The target is a DinB-like domain-containing protein from Cytophagales.

Target sequence: MNENLIPKEGEYAPYYGKYIEKIIGQDISKLLLNQIEEVRRYFESKGEESSGTAYGPGKWTAKEVLNHIIDTDRVMTFRAMCFARGEKASFPGFDQDIYVANSDANQVPLMNLLEDFEMSRYALVSMMKTLPQESFTRFGNASGHEVSVRALFHIMAGHTLHHLTILKERY

Starting nanobody, numbered sequentially along the chain: QVQLQESGGGLVQPGGSLRLSCAASGSDDNVDDMGWYRQAPGKQRELVAAIYEDGSTKYADSVKGRFTISRDNAKNTVYLQMNSLKPEDTAVYYCTAENDDTDTEYWGQGTQVTVSS

Structure prediction before any mutation:
């Protein structure tokens, strides 16, 4: 395990602490890849029809949750690349409710969403392998908060675990 | 959208007490966790206290034993009882709430607490 990839307190907005605490100390590259199969197993056992439903009024469907995980991975991966390159511009956040509403995720075949998640995770981990070691501790600014490159990878893994837990417990 | 309305701030002498309240309204969204942050002039915003959906709590070291967070789930309202106030507690206090389903963090507009002779 490469301890140089483990973010310290202060490398992310306090809000993200709940994601990172759940996975801190694990090999982040291995975790990001292992989550492909964990997500696939959940959705394959749930099936296409059931994945288009929510656990209550006004809630996202399970497919919409999956789409949100994919959107977040893409946004966080883009930030990680840019900040590793020394980007100094402050990036805006994104409105996850608007993104999900405009995704029409319930009309997308479940297997297409799962494939998109898988390919996105392989691309993300592939990018990690190209980053100089010193770039993992670089900082950038997004949504008004400073965050390190290595923290962004942990946020993605913790965020997926967070939503997978919700899916298993509430859906 | 969840809207947060703080109340209870003001001017108080050292050693005094204040009780902050924050009500969440205006949405079908879950309100899973609630809490308080503060920001003193020239300082970074810091967590003061959090209360989670399961009733567990977390406090900053600087306020342990003096501040108590509590929650009325029926009213979606969080409280911060602030005892033995010190000048260094002077700050704008912000209420927060989180919806875990959508990763949404809501913030109040803040209420000023001033501790001075």
């Amino acid at each position: 395990m490469n301890e140089n990839l483990i973010p310290k307190e202060g490398e992310y907005a306090p809000y993200y602490g709940k994601y990172i605490e759940k996975i801190i100390g694990q090999d982040i590259s291995k975790l990001l890849l292992n989550q492909i199969e964990e997500v696939r197993r959940y959705f394959e056992s749930k099936g296409e029809e059931s994945s288009g439903t929510a656990y209550g009024p006004g809630k996202w469907t399970a497919k919409e949750v999956l789409n949100h995980i994919i959107d977040t991975d893409r946004v966080m991966t883009f930030r990680a690349m840019c900040f590793a390159r020394g980007e100094k511009a402050s990036f805006p956040g994104f409105d996850q409710d608007i993104y999900v509403a405009n995704s029409d995720a319930n009309q997308v075949p479940l297997m297409n969403l799962l494939e998109d998640f898988e390919m996105s995770r392989y691309a993300l981990v592939s990018m990690m392998k190209t980053l100089p070691q010193e770039s993992f501790t670089r900082f950038g600014n997004a949504s008004g908060h400073e965050v390190s490159v290595r923290a962004l990878f942990h946020i993605m893994a913790g965020h997926t675990l967070h939503h997978l837990t919700i899916l298993k417990e509430r859906y | 959208q969840v809207q947060l309305q703080e109340s209870g701030g003001g001017l108080v002498q050292p050693g005094g007490s204040l009780r902050l309240s924050c009500a969440a309204s205006g949405s079908d969204d879950n309100v899973d966790d609630m809490g308080w942050y503060r920001q003193a002039p020239g300082k970074q915003r810091e967590l003061v206290a959090a209360i989670y959906e399961d009733g567990s709590t977390k406090y900053a070291d600087s306020v342990k034993g003096r501040f108590t967070i509590s929650r009325d789930n029926a009213k979606n309202t969080v409280y911060l009882q602030m005892n033995s106030l010190k000048p260094e507690d002077t700050a704008v206090y912000y209420c927060t709430a989180e919806n875990d389903d959508t990763d949404t963090e809501y913030w109040g507009q803040g209420t000023q607490v001033t501790v001075s002779s």

All structures and binding effects described here are computed predictions, not measurements.

## Mutant 1: positions 98 and 104

Two substitutions go into the nanobody's CDR3 loop: E to F at position 98 and T to R at position 104. E98 lies against the target's Y15 and forms a salt bridge with its K18, while T104 hydrogen-bonds to target Q96.

The pair is predicted to improve binding and becomes the working design. F98 rests on target Y15 and K18, whose charge is now met by the binder's D33. R104 forms salt bridges with target D95 and D97. Either the added ring or the positive charge beside an acidic patch could explain the gain.

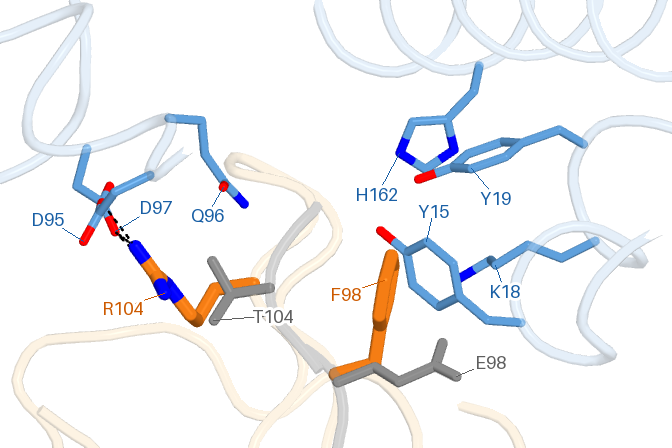
E98F and T104R near target Y15, K18, D95 and D97, with old side chains in gray, new ones in orange and target residues in blue. Throughout, dashed lines are the polar contacts of just the one model drawn; only those that persist from model to model count as bonds in the text.

## Mutant 2: positions 28, 33 and 52

CDR1 takes D to N at position 28 and D to F at position 33, and CDR2 takes Y to F at position 52. D28 grazes target K59, D33 pairs with target K18, and Y52 has no stable partner.

Predicted affinity is higher, and all three are kept. N28 makes no lasting contact, but F33 settles on target P14 and Y15, and F52 on K18. The binder's D32 and E53 lose salt bridges to target R170, and its D100 loses one to K18. In exchange, binder D29 reaches K59, and D54 and S56 reach K18. Better nonpolar packing plausibly helps, though much shifts at once.

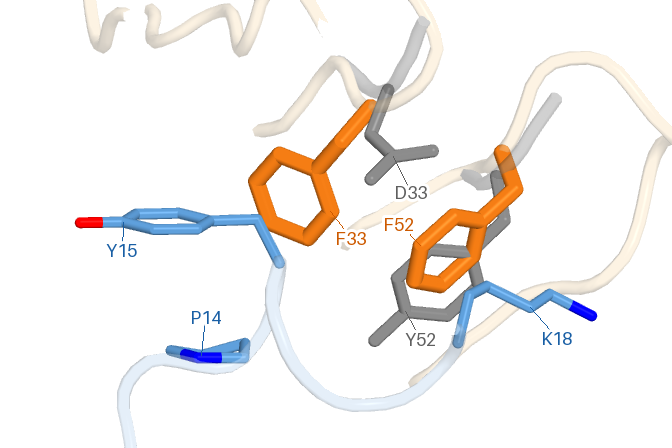
D33F and Y52F near target P14, Y15 and K18, with the old binder laid onto the new pose.

## Mutant 3: positions 56 and 101

Here the substitutions are S to D at position 56, in CDR2, and D to V at position 101, in CDR3. S56 hydrogen-bonds to target K18, and D101 forms a salt bridge with target K59.

This mutant comes out ahead in the prediction and is the new working design. D56 lies along K18 and pairs with its charge, while V101 only brushes target Y55, W60, H163, I166 and R170. The new salt bridge may help, as may removing a charge from partly nonpolar surroundings.

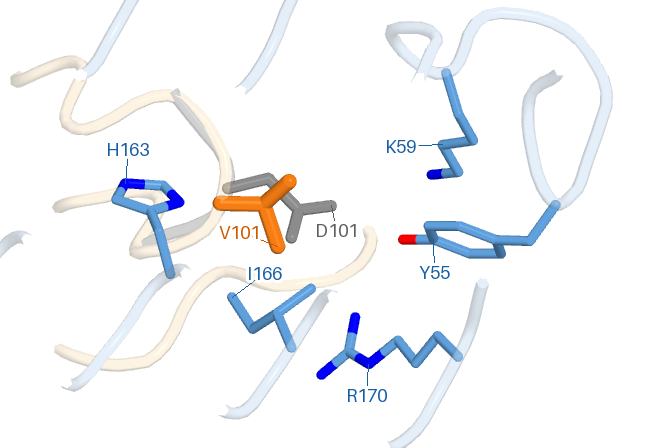
D101V among target Y55, K59, H163, I166 and R170.

## Mutant 4: positions 30, 52 and 56

This mutant combines N to H at position 30, F to I at position 52 and D to Q at position 56. On the target, N30 hydrogen-bonds to R170, F52 covers Y15 and K18, and D56 pairs with K18.

By the model, it is far less likely to bind. H30 finds no stable partner, I52 hardly reaches K18, and Q56 just skims target E21. The binder's D54 also loses K18, although its D32 and D100 pick it up. Weakening all three contacts together probably accounts for the drop.

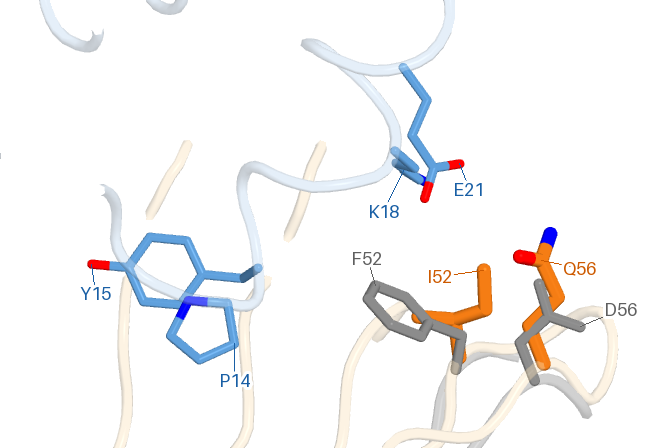
F52I and D56Q near target P14, Y15, K18 and E21.

## Mutant 5: positions 100 and 102

CDR3 receives D to S at position 100 and T to Y at position 102. D100 sits against target H162 and hydrogen-bonds through the backbone to Y19 and H162, while T102 leans on target W60.

The combination is predicted to impair binding and is set aside. S100 stays in contact with Y19 and H162. Y102 lies against target K59 and W60, with a backbone hydrogen bond to Q96. These reasonable-looking contacts do not explain the loss.

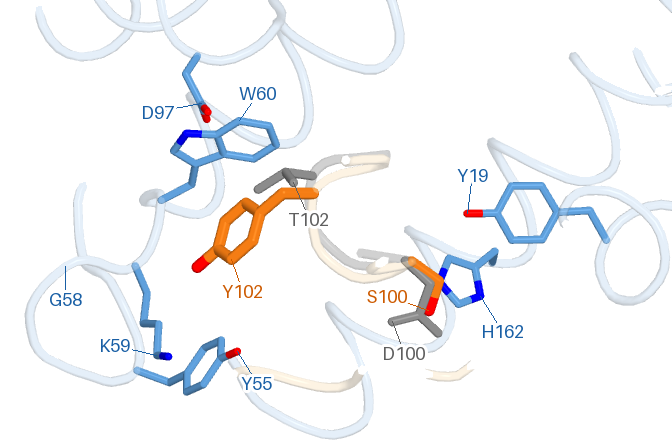
D100S and T102Y near target Y19, K59, W60 and H162.

## Mutant 6: positions 98 and 102

The substitutions are F to H at position 98 and T to M at position 102. F98 rests on target Y15, and T102 on target W60.

Predicted affinity is much lower. H98 still meets Y15, but the binder's F52 no longer does. M102 leaves W60 for target D97 and makes a backbone hydrogen bond to Q96. Poorer packing on either aromatic target residue could be responsible.

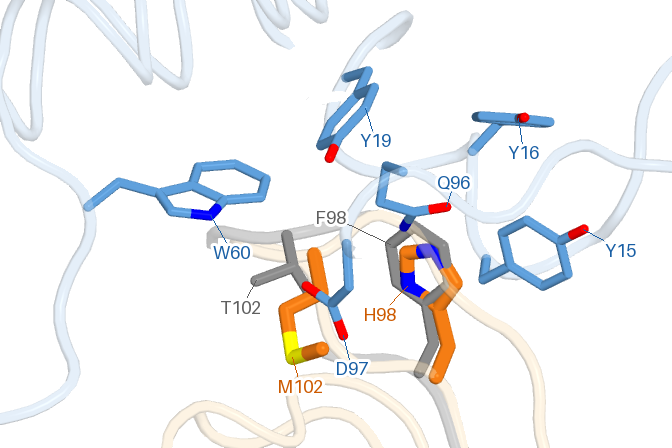
F98H and T102M near target Y15, W60, Q96 and D97.

## Mutant 7: positions 30, 52 and 104

Each loop gets a substitution: N to D at position 30, F to W at position 52 and R to N at position 104. On the target, N30 hydrogen-bonds to R170, F52 touches Y15 and K18, and R104 pairs with D95 and D97.

Predicted binding is about the same, so the working design stays. D30 gains salt bridges to target K59 and R170, W52 keeps only K18, and N104 trades the acidic pair for contact with Q96. Gains and losses may cancel.

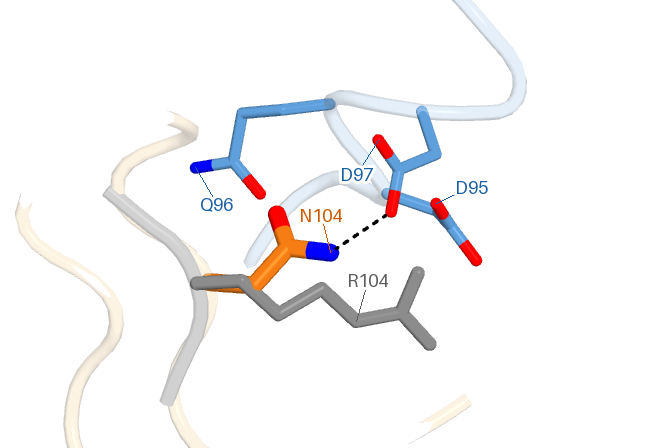
R104N beside target D95, Q96 and D97.

## Mutant 8: positions 102 and 103

Neighbors in CDR3 change together: T to A at position 102 and D to M at position 103. T102 touches target W60. D103 hydrogen-bonds to target Y19, H68, H159 and H163, and through its backbone to Q96.

The mutant falls far behind in the prediction. A102 loses W60 and makes a backbone hydrogen bond to target H68, while M103 nestles among Y16, Y19, H159 and H162. Methionine cannot reproduce the carboxylate's hydrogen bonds, which is a likely cost, though the lost W60 contact may also matter.

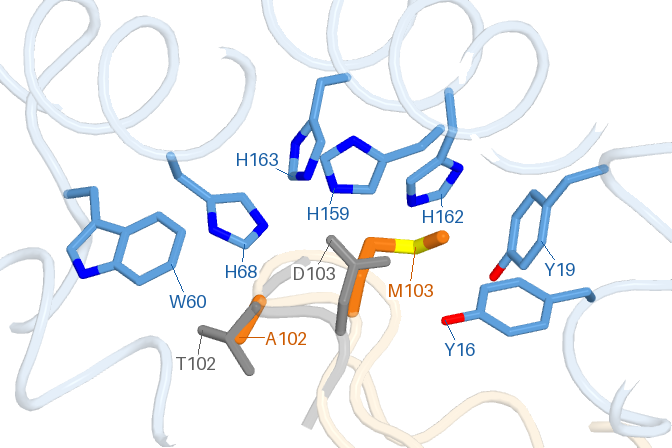
T102A and D103M near target Y19, W60, H68, H159 and H163.

## Mutant 9: positions 33 and 102

Next come F to N at position 33 and T to V at position 102. F33 covers target P14 and Y15, and T102 sits against target W60.

These substitutions are computed to be strongly unfavorable. The model cannot place the binder reliably, so the new contacts are unknown. Valine is close to threonine in shape, which makes the lost ring at 33 a natural suspect, but the threonine hydroxyl could matter too.

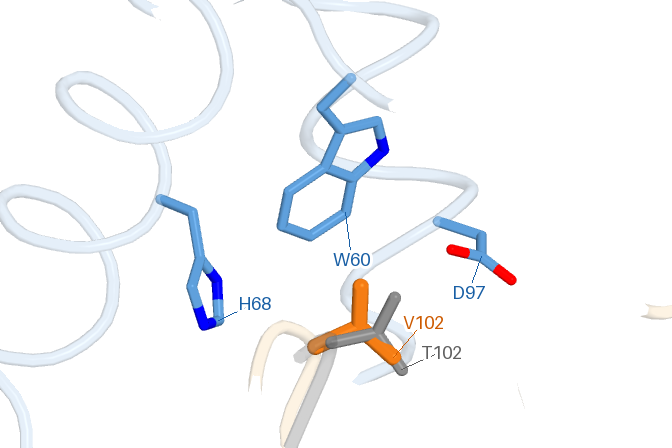
T102V near target W60, H68 and D97.

## Mutant 10: positions 58, 100 and 103

This mutant carries K to E at position 58, D to V at position 100 and D to H at position 103. The binder's K58, in CDR2, forms a salt bridge with target E9. D100 contacts target Y19 and H162, and D103 bonds to Y19 and the histidine cluster of H68, H159 and H163.

Binding is predicted to be greatly impaired, and no trustworthy pose emerges. E58 could repel target E9, and H103 removes the carboxylate from the cluster. Neither can be separated from the effect of V100.

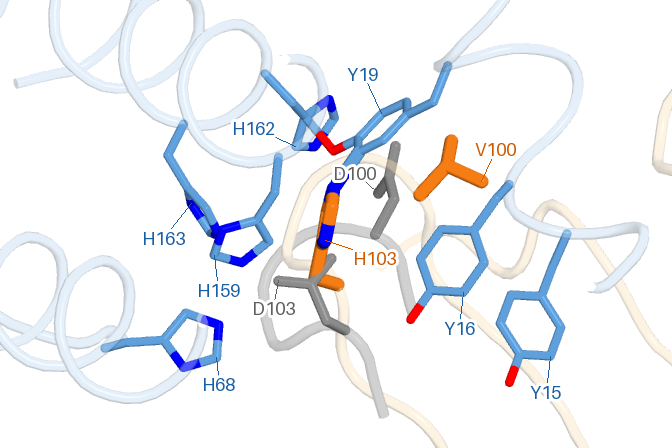
D100V and D103H near target Y19, H68, H159, H162 and H163.

## Mutant 11: positions 104 and 105

CDR3 takes R to H at position 104 and E to Y at position 105. R104 pairs with target D95 and D97, while E105 lies against target Y15 and hydrogen-bonds to it and to H145.

The model finds this mutant much less likely to bind and leaves its placement uncertain. Mutant 7 gives up R104 without a net loss, so suspicion falls partly on the bulky Y105, although D30 may have compensated there.

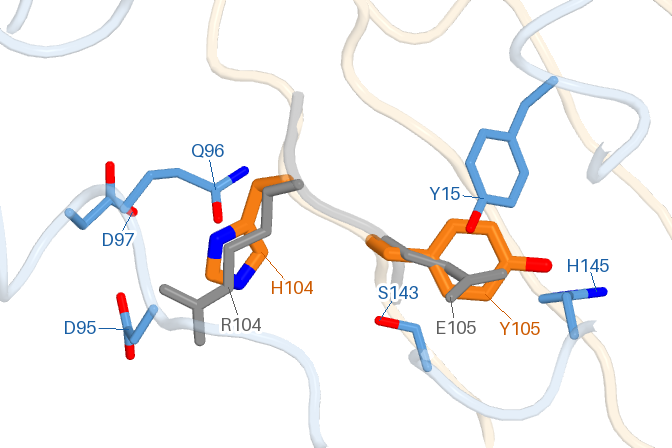
R104H and E105Y near target Y15, D95, D97 and H145.

## Mutant 12: positions 52 and 100

Here the binder gets F to L at position 52 and D to R at position 100. F52 lies on target Y15 and K18, and D100 contacts target Y19 and H162.

Predicted affinity drops sharply. L52 keeps only K18, and the binder's D56 no longer lies snugly against that lysine. R100 holds H162 but loses Y19 and brings a positive charge near target R170. Repulsion and looser packing probably contribute.

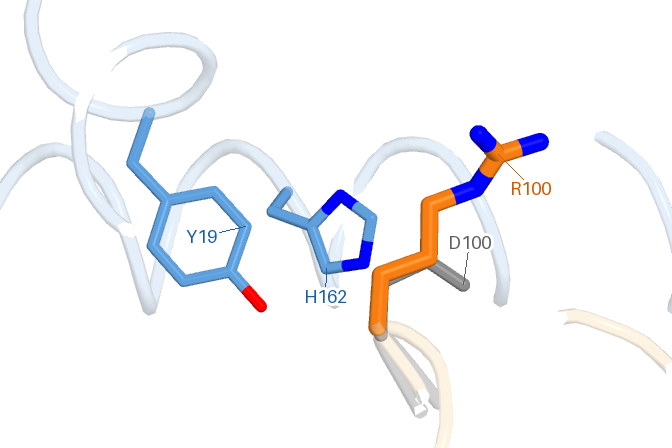
D100R beside target Y19 and H162.

## Mutant 13: positions 30 and 99

The same substitution, N to D, is made at position 30 and at position 99. N30 hydrogen-bonds to target R170, whereas N99 has no regular contact with the target.

The pair is computed to be favorable and joins the working design. D30 forms salt bridges with target K59 and R170, as in mutant 7, and D99 still has no partner. Charge pairing at 30 is the likelier explanation, though an indirect effect of D99 is possible.

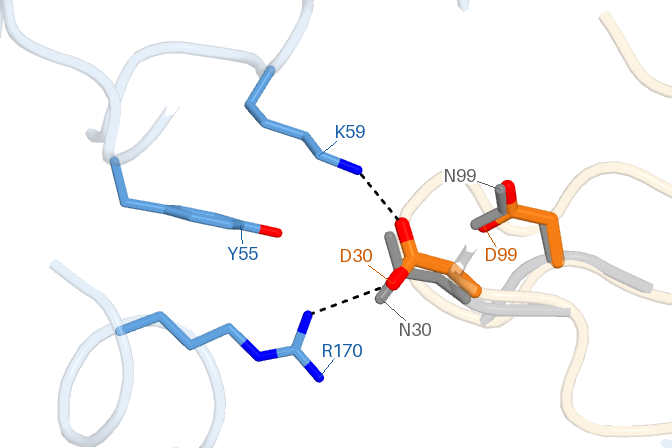
N30D and N99D, with target Y55, K59 and R170.

## Mutant 14: positions 33 and 103

This mutant has F to L at position 33 and D to I at position 103. F33 rests on target P14 and Y15, and D103 hydrogen-bonds to target Y19 and the histidine cluster.

It comes out far behind in the prediction, without a dependable pose. Isoleucine has no side-chain hydrogen bonds to offer the histidines, and leucine lacks a flat ring, so both may hurt.

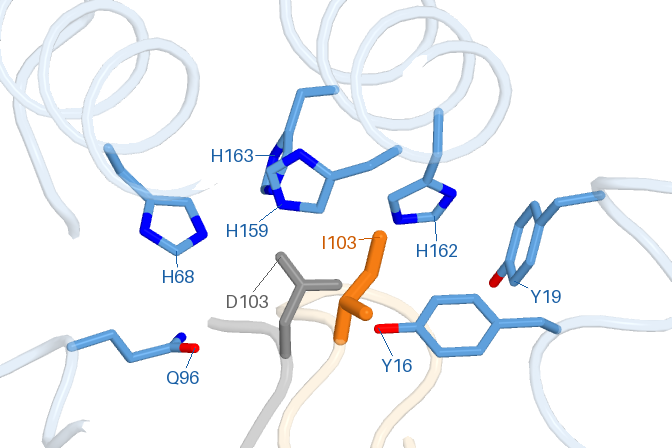
D103I among target Y19, H68, H159 and H163.

## Mutant 15: positions 58, 98 and 103

The substitutions are K to P at position 58, F to T at position 98 and D to S at position 103. On the target, K58 engages E9 and P14, F98 touches Y15, and D103 bonds into the histidine cluster.

Predicted affinity is far lower, and the model settles on no convincing complex. Serine is polar but probably too short and weak a substitute for aspartate. The missing ring at 98 and the proline at 58 could also contribute.

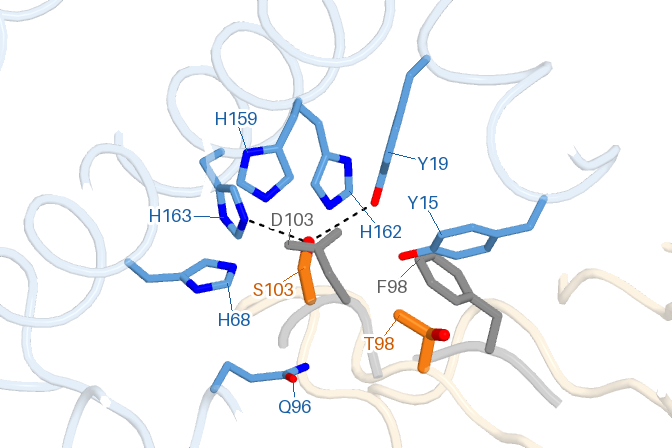
F98T and D103S near target Y15, Y19, H68, H159 and H163.

## Mutant 16: positions 52 and 100

Two earlier substitutions meet: F to W at position 52 and D to S at position 100. F52 touches target Y15 and K18, while D100 lies against target Y19 and H162 with backbone hydrogen bonds to both.

Predicted binding is essentially unchanged, and neither is kept. W52 touches only K18, and S100 retains the backbone bonds. The binder's E105 now rests on target H145, and its D56 no longer sits close to the like-charged target E21. Serine seems tolerable at 100, which hints that Y102 was the problem in mutant 5.

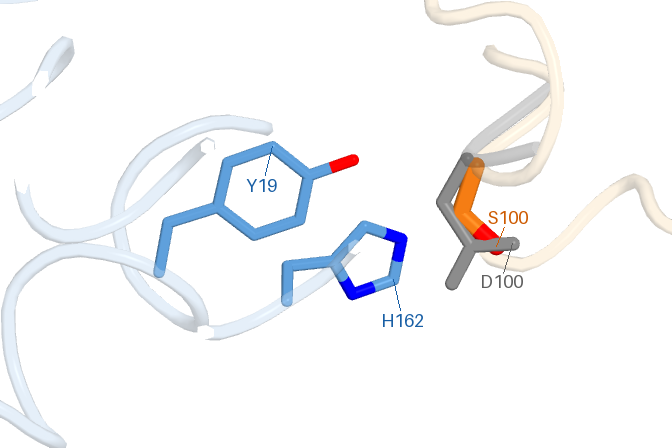
D100S beside target Y19 and H162.

## Mutant 17: positions 33 and 100

This mutant pairs F to I at position 33 with D to N at position 100. F33 covers target P14 and Y15, and D100 contacts target Y19 and H162.

Together they are predicted to impair binding severely. I33 still touches P14 and Y15 and N100 keeps the backbone bonds, but the binder's F52 loses Y15 and position 100 no longer lies against Y19. These shifts seem small for such a drop. Since uncharged serine appears tolerated at 100, the lost ring at 33 is the likelier cause.

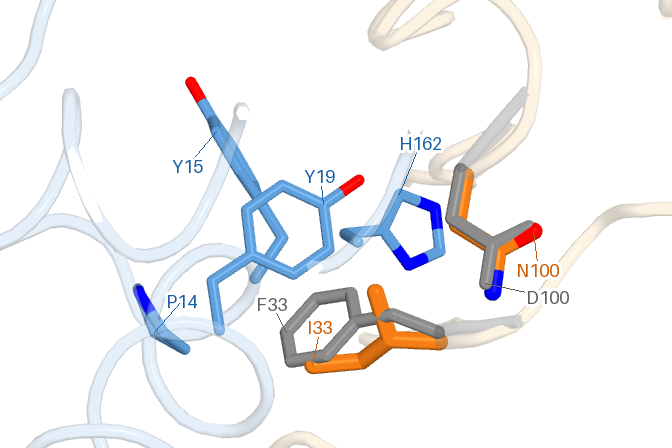
F33I and D100N near target P14, Y15, Y19 and H162.

## What the predictions favor

The best design is mutant 13, which also carries the substitutions from mutants 1, 2 and 3. Its modelled interface is confident, and its predicted binding is far better than the starting nanobody's.

Final sequence: QVQLQESGGGLVQPGGSLRLSCAASGSNDDVDFMGWYRQAPGKQRELVAAIFEDGDTKYADSVKGRFTISRDNAKNTVYLQMNSLKPEDTAVYYCTAFDDVTDREYWGQGTQVTVSS

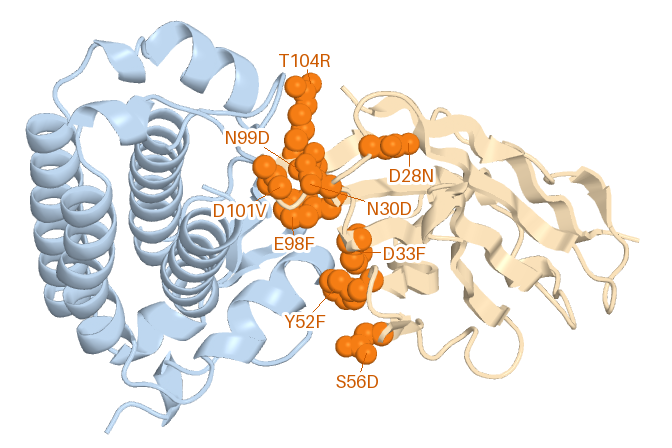
The final complex, with the target in pale blue, the binder in pale orange and side chains that differ from the start as orange spheres.

Because substitutions were always combined, individual preferences are inferences. The predictions favor aspartate at binder position 103, hydrogen-bonded to target Y19, H68, H159 and H163. They also favor aromatic rings over target P14, Y15 and K18: phenylalanine at 33 and 98, and phenylalanine or tryptophan at 52.

Around these, complementary charges fit best. Binder D30 meets target K59 and R170, D54 and D56 meet K18, K58 meets E9, and R104 meets D95 and D97. Binder T102 suits target W60, and E105 suits Y15 and H145. Position 100 bonds through its backbone and appears to accept aspartate or serine.

The changes to avoid, by the model, are replacing the binder's D103 or T102, trading its phenylalanines for aliphatic or polar side chains, and placing a positive charge near target R170.